# Reshaping a nanobody against tubulin-specific chaperone A

At the very end of the target's chain sits a phenylalanine, the second of an aromatic pair beside a helical surface rich in charged residues. The target is tubulin-specific chaperone A from Heterotrichida, possibly just one domain of it, and the binder is a nanobody. All structures here are computed, and so is every verdict on whether binding rises, falls or holds.

Target: MDIIYKMEADNKRQLKIKSGVVKRITREHDSYQKEIQKDKDRIEKLRDNNGGEHAIRKQEEVLQETIQMIPNTKKRLQDALEDLCNFMKENDTDQEMISSEEWAESNRIVEQAREVFF

Starting nanobody: QVQLVESGGGLVQAGGSLRLSCAASGFTISSANGWWYRQAPGKEREWVAAIIKILGMTWYADSVKGRFTISRDNAKNTVYLQMNSLKPEDTAVYYCNVKDFSDPNKVYEYWGQGTQVTVSA

In silico complex, binder last:
């Protein structure tokens, strides 16, 4: 009884940890995408107002640094999502796990994260 | 030398079925994600279906849900699109796209040259 109860608590804890990692990386990716768009808008505004070439070049460097984070973030998310999904598959016949709030939240996190690969 | 080769297109009557294949060479499909796009005459290219590395999870555009099925055969290094209940609106050139996110410095992306699907009334 105690061993089984302890195993269930450990599994729910692991689920929250793994889904938390996926959720954080998904938010990081979304933040980079928003930053990329803001940088593009700033460059366009500088060009429309005949901004100096130095200012435009410097802003383009910032944009490229942010763009370079996208492949890294996608790899990290793929690895984290694979870890979470493999763990969920290992536990998908455990009624206590699959009926839990942690499981429902993990599914929502997986659905949100998959959009990064679209 | 990496290659994607689509096949299985053709002319079919409305209500019919076709199965498109996207055979990969020069890389392993099981390590990558697969996509089908289509482009009808005079229209922009639009997404149709996706299958990702992680557990073979799939997604579909609303216009094809319930009629199209994307799948992957790792032994044959091939991605498939089964198209059922075809409509004249499905007439397009269908393109296979594969993306690999395993490298933290670069996303690898490959396109096939396309296969024509024509659905007659």

Numbering runs sequentially along each chain, without an antibody scheme. Every mutation is in the nanobody, and each mutant is built on and compared with the template, the best design so far.

## W35F and D103E

W35 in CDR1 rests against the target's terminal pair, F117 and F118, while D103 in CDR3 grazes target P71 and K75. What do a smaller ring and a longer acid do?

Prediction: The mutant ranks far worse, with no reliable pose. Phenylalanine may cover the pair less fully, though D103E could also contribute.

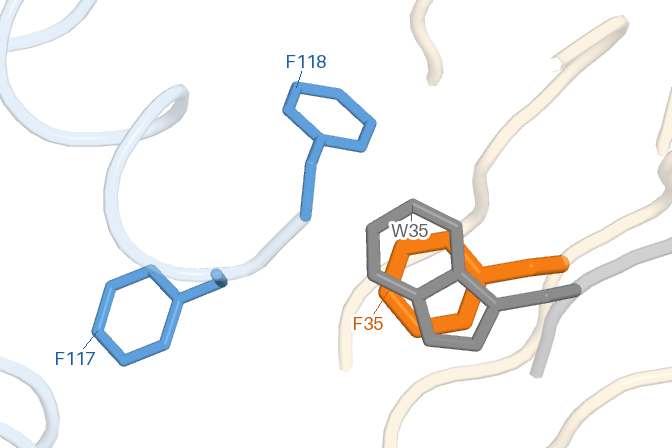
W35F beside target F117 and F118, with the old side chain gray, the new one orange and the target's residues blue. Here and below, any dashes link polar atoms that lie close in one sampled model; the text follows the consensus of the predictions, so the two can differ.

## F101Y and P104A

In CDR3, F101 lies against target K74 and F117. P104 touches target K75 and shares a backbone hydrogen bond with target N72. How does the loop take an added hydroxyl and the loss of proline?

Prediction: Binding is expected to weaken. The model cannot place this mutant confidently, so contacts offer no explanation.

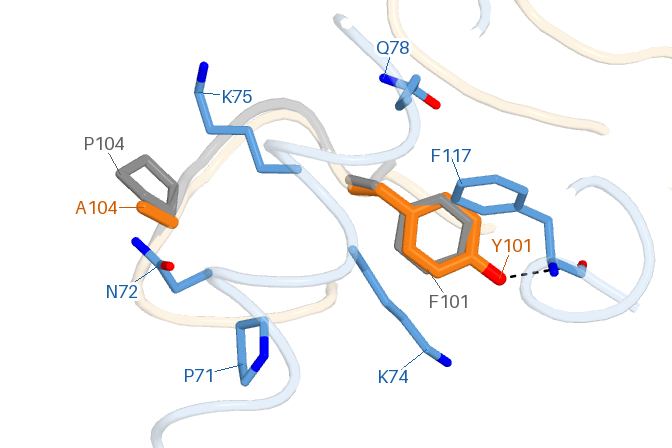
F101Y and P104A with target P71, N72, K74, K75, Q78 and F117.

## L55I and P104G

L55 in CDR2 touches target C85, and P104 meets target N72 and K75. What follows from isoleucine at one and glycine at the other?

Prediction: The effect is positive, and this becomes the template. I55 keeps C85 and adds a backbone hydrogen bond to target K89, while G104 keeps N72 but releases K75. Nanobody N33 and K99 gain hydrogen bonds to target Q78 and the F117 backbone, respectively, and nanobody M57 reaches C85. Glycine's flexibility may let the interface settle, but neither mutation is tested alone.

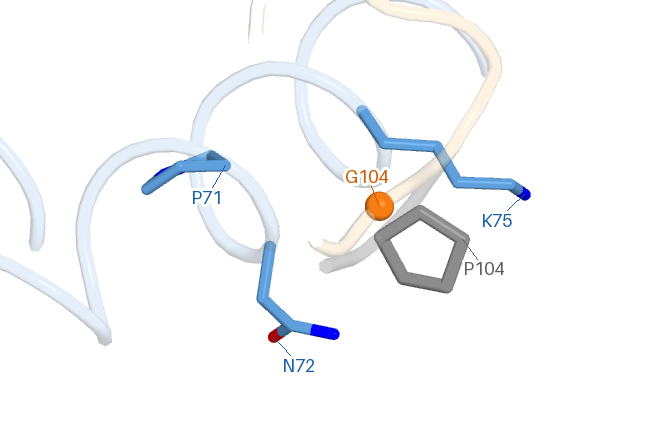
P104G near target P71, N72 and K75.

## I55L and N105D

I55 contacts target C85 and K89, and N105 in CDR3 skims target P71. What if leucine returns and the amide becomes an acid?

Prediction: The mutant ranks far worse and has no dependable pose. Leucine was compatible with the starting interface, which casts some suspicion on the new charge.

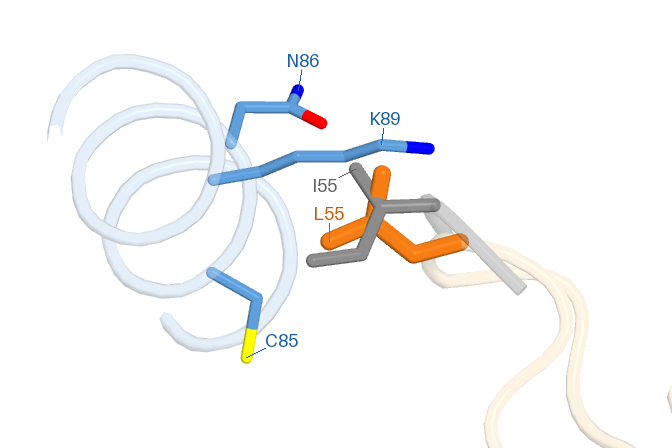
I55L near target C85, N86 and K89.

## I52F and I55G

I52 in CDR2 has no lasting hold on the target, whereas I55 meets target C85 and K89. What happens when bulk shifts from one position to the other?

Prediction: Binding is predicted to improve greatly, and both mutations are carried forward. F52 lies against target L81 and F117, while G55 gives up its steady contacts. The ring plausibly fills unused hydrophobic space, and glycine may relax the loop.

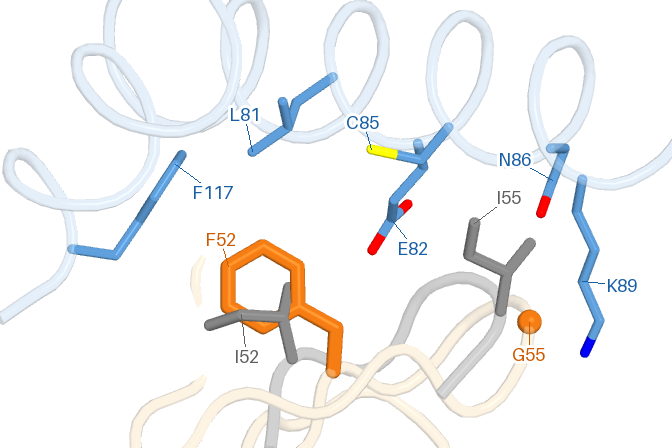
I52F and I55G with target L81, E82, C85, N86, K89 and F117.

## F52H and K53R

F52 touches target L81 and F117. Its neighbor K53 leans on target Q78 and forms a salt bridge with target E82. Can histidine and arginine stand in?

Prediction: The effect is strongly negative, and no convincing pose emerges. Polar histidine probably suits this greasy spot poorly, although arginine's bulkier tip may also matter.

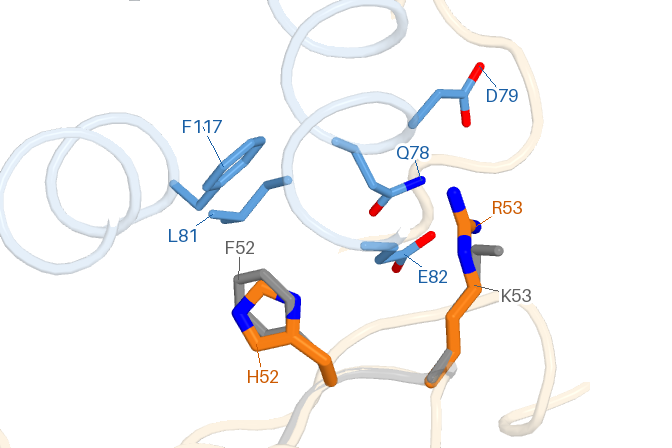
F52H and K53R, laid onto the template's pose, with target Q78, D79, L81, E82 and F117.

## I54V and W59E

In CDR2, I54 touches target E82 and W59 lies along target R114. How do a shorter branch and an acid fare?

Prediction: The mutant ranks better and takes over as template. V54 fits against target L81, E82 and C85. E59 forms a salt bridge with R114, despite the like charge of target E115 nearby. Nanobody F52 trades L81 and F117 for target R114 and F118, M57 reaches target V110, and K99 loses its bond to F117. The gain may owe as much to this repacking as to the charge pair.

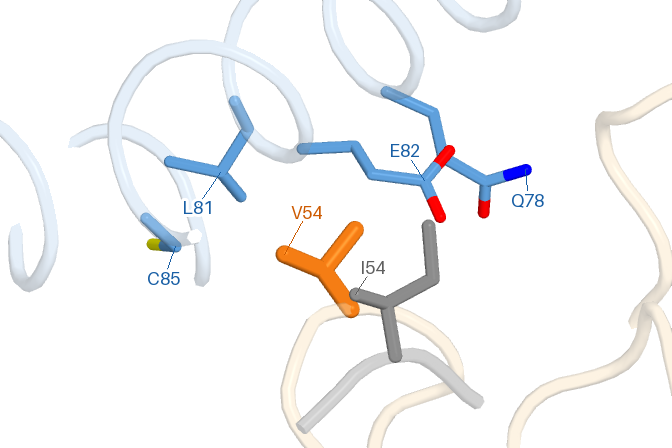
I54V with target Q78, L81, E82 and C85, the old binder laid onto the new pose.

## A50G and G104E

A50 in CDR2 brushes target F118, and G104 bonds to the backbone of target N72. What comes of removing one side chain and adding another?

Prediction: Affinity is expected to drop sharply. E104 keeps the bond and adds packing against N72, but G50 has no steady contact and nanobody W35 loses target F117. Removing the methyl may loosen the aromatic cluster, or glutamate may strain CDR3.

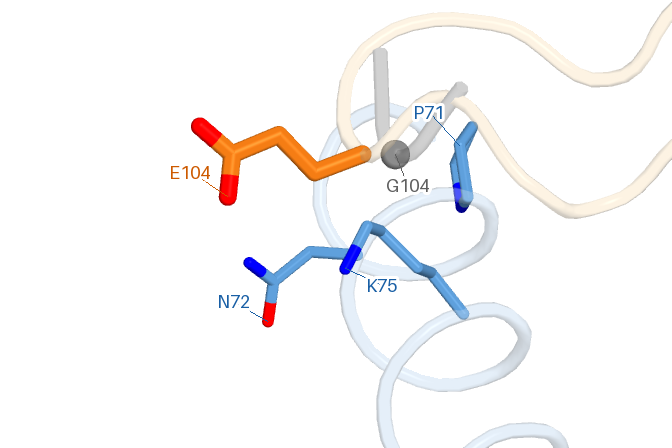
G104E near target P71, N72 and K75.

## K99L and S102R

In CDR3, K99 now hydrogen-bonds to the backbone of target F118, and S102 to target Q78. What do leucine and arginine make of these spots?

Prediction: Modelled binding is much weaker, with no trustworthy pose. Leucine's side chain cannot donate a hydrogen bond, and arginine may be crowded or repelled near the target's lysines.

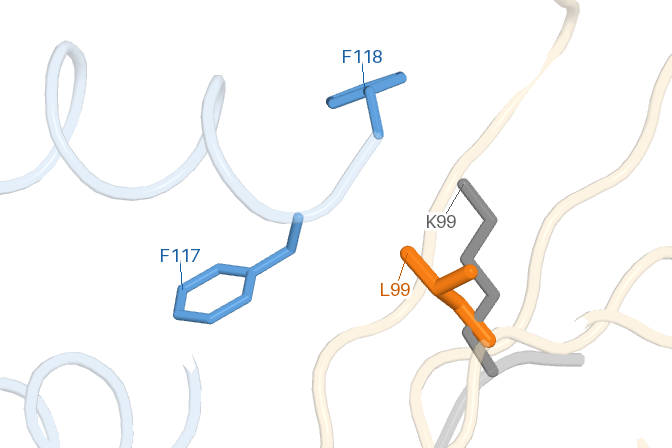
K99L, laid onto the template's pose, beside target F117 and F118.

## G104Y and V107K

G104 meets target N72 through its backbone, and V107 sits against target P71. How does CDR3 respond to larger residues at both?

Prediction: The mutant ranks far worse and cannot be placed with confidence. Lysine brings positive charge toward target K74 and K75, and tyrosine may not fit the loop.

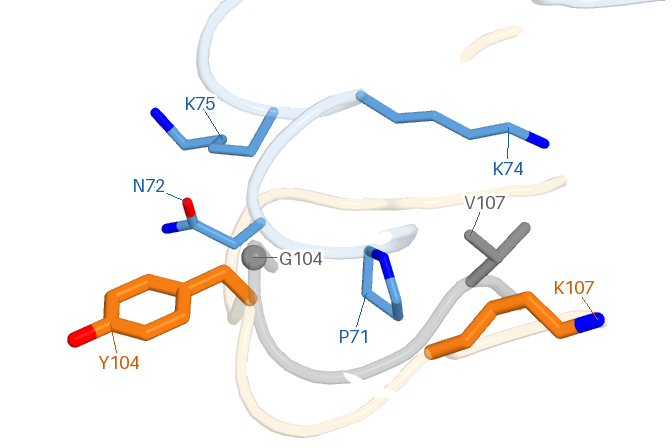
G104Y and V107K with target P71, N72, K74 and K75.

## F101Y and S102G

F101 touches target K74 and F117, while S102 bonds to target Q78. What if a hydroxyl appears on the first and the second becomes glycine?

Prediction: The pair is expected to reduce affinity substantially. Y101 keeps both contacts, adds target K75 and bonds to the F117 backbone. Yet Q78 loses its hydrogen bonds to both position 102 and nanobody N33, which may outweigh those gains.

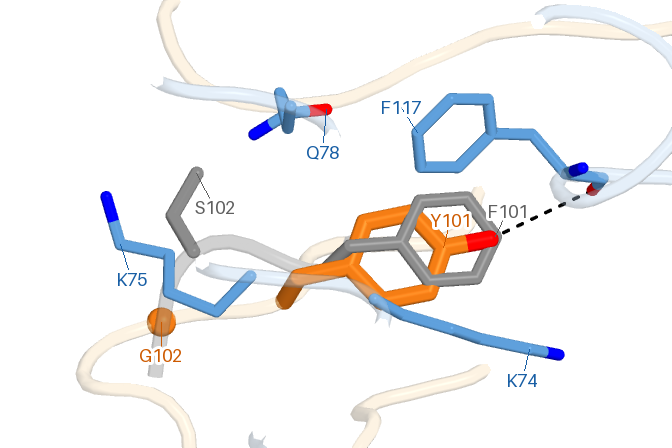
F101Y and S102G with target K74, K75, Q78 and F117.

## N33L and W35L

In CDR1, N33 bonds to target Q78 and W35 covers target F117 and F118. Can leucines take their places?

Prediction: The effect is heavily negative. L33 touches F117 and L35 retains only F118. Nanobody F52 shifts toward target Q78 and L81, and nanobody K53 loses its salt bridge. Hydrophobicity alone seems a poor substitute for an amide and a broad ring.

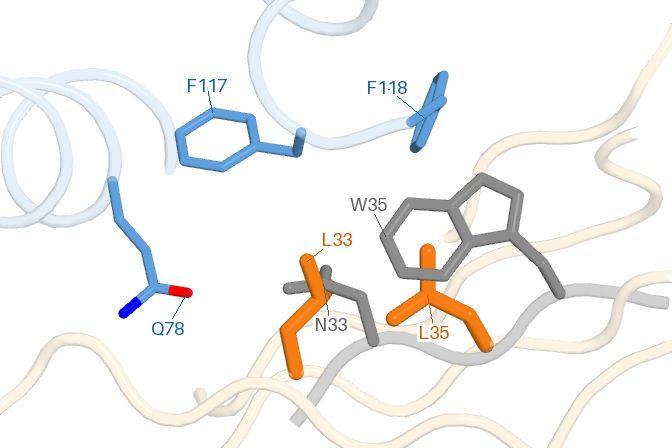
N33L and W35L with target Q78, F117 and F118.

## F52M and V107S

F52 rests on target R114 and F118, and V107 on target P71. What do flexible methionine and small, polar serine bring?

Prediction: The mutant ranks far worse. M52 keeps both contacts and adds target F117, but nanobody W35 loses the aromatic pair, N33 loses target Q78, and S107 hardly reaches P71. A rigid ring at 52 may help organize its neighbors, though the loss of valine could matter too.

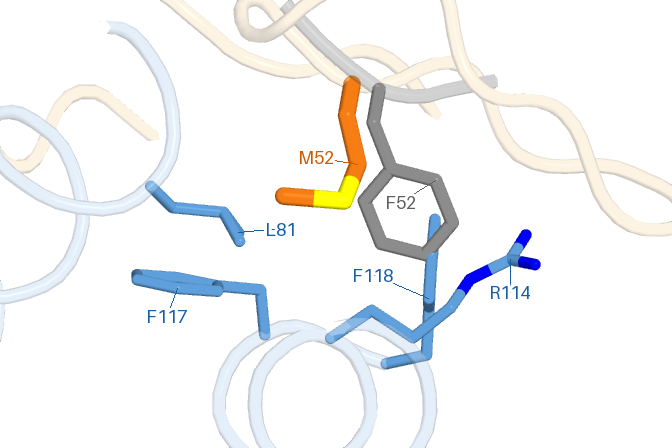
F52M with target L81, R114, F117 and F118.

## S102A and G104M

S102 bonds to target Q78, and G104 to target N72. What changes with nonpolar side chains at both?

Prediction: These mutations are predicted to impair binding. M104 keeps the backbone bond and lies against N72 and target K75, while A102 only skims K75 and Q78. The extra packing apparently cannot repay the loss of serine's hydroxyl or glycine's freedom.

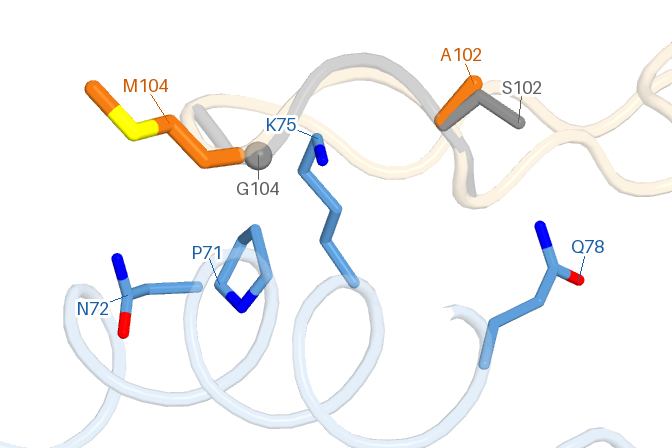
S102A and G104M with target P71, N72, K75 and Q78.

## K53Y and F101I

K53 pairs with target E82, and F101 lies against target K74 and F117. How do tyrosine and isoleucine compare?

Prediction: Computed binding is far weaker, and the pose is uncertain. Tyrosine cannot form the salt bridge and isoleucine lacks a flat face, so either may be responsible.

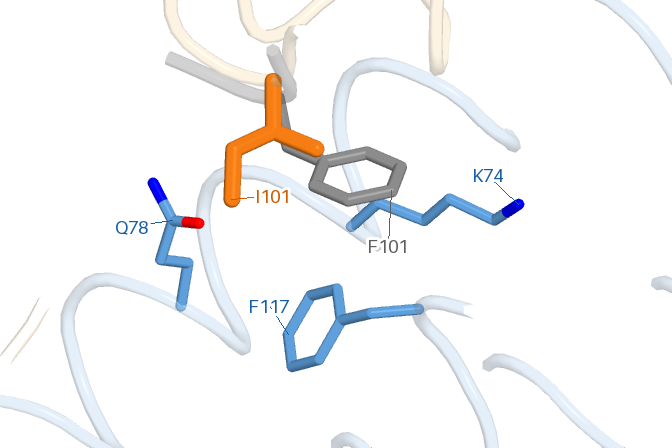
F101I, laid onto the template's pose, with target K74, Q78 and F117.

## E59D and D103Y

E59 forms a salt bridge with target R114, and D103 grazes target K75. What do a shorter acid and a new ring do?

Prediction: The mutant ranks about the same, so the template stays. D59 loses R114 and remains near target E115, while Y103 still only grazes K75. The salt bridge seems dispensable, unless tyrosine compensates in a way the contacts do not show.

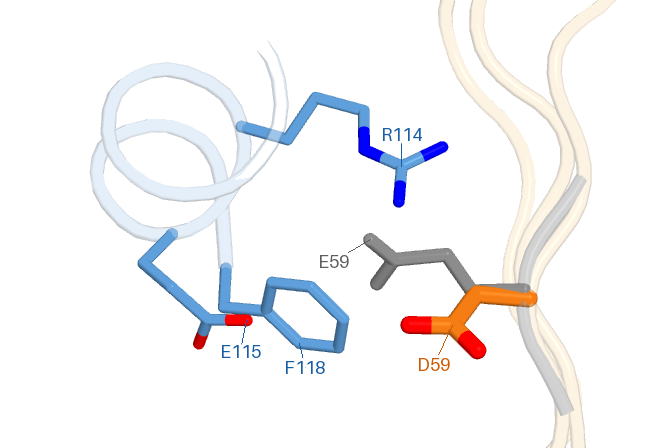
E59D near target R114, E115 and F118.

## The resulting nanobody

The best design carries I52F, I54V, L55G, W59E and P104G. It ranks far better than the start, with a confidently modelled interface.

Final nanobody: QVQLVESGGGLVQAGGSLRLSCAASGFTISSANGWWYRQAPGKEREWVAAIFKVGGMTEYADSVKGRFTISRDNAKNTVYLQMNSLKPEDTAVYYCNVKDFSDGNKVYEYWGQGTQVTVSA

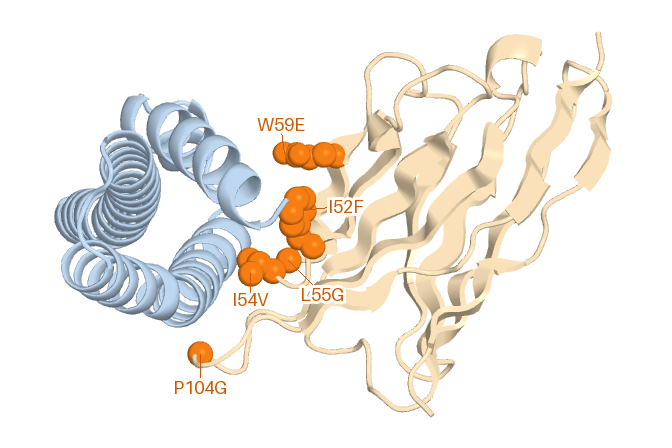
The final complex, with the target pale blue, the nanobody pale orange and the side chains that differ from the start as orange spheres.

## What this target wants

The predictions favor aromatic cover for target F117 and F118, supplied by nanobody W35, W47, F52 and F101. They also favor modest hydrophobic side chains nearby: V54 against target L81 and C85, M57 against C85 and V110, and V107 against P71.

Around that core, the preferred design has compact polar residues, N33 and S102, for target Q78, and lysines at 53 and 99 for target E82 and the F118 backbone. Glycine suits 55 and 104, while 59 and 103 appear more forgiving.

The predictions argue against shrinking W35, replacing F52 or F101, giving up the bonds to target Q78, or adding bulk at 104, even when new contacts appear. Because the mutations come in pairs, each single-position preference remains an inference.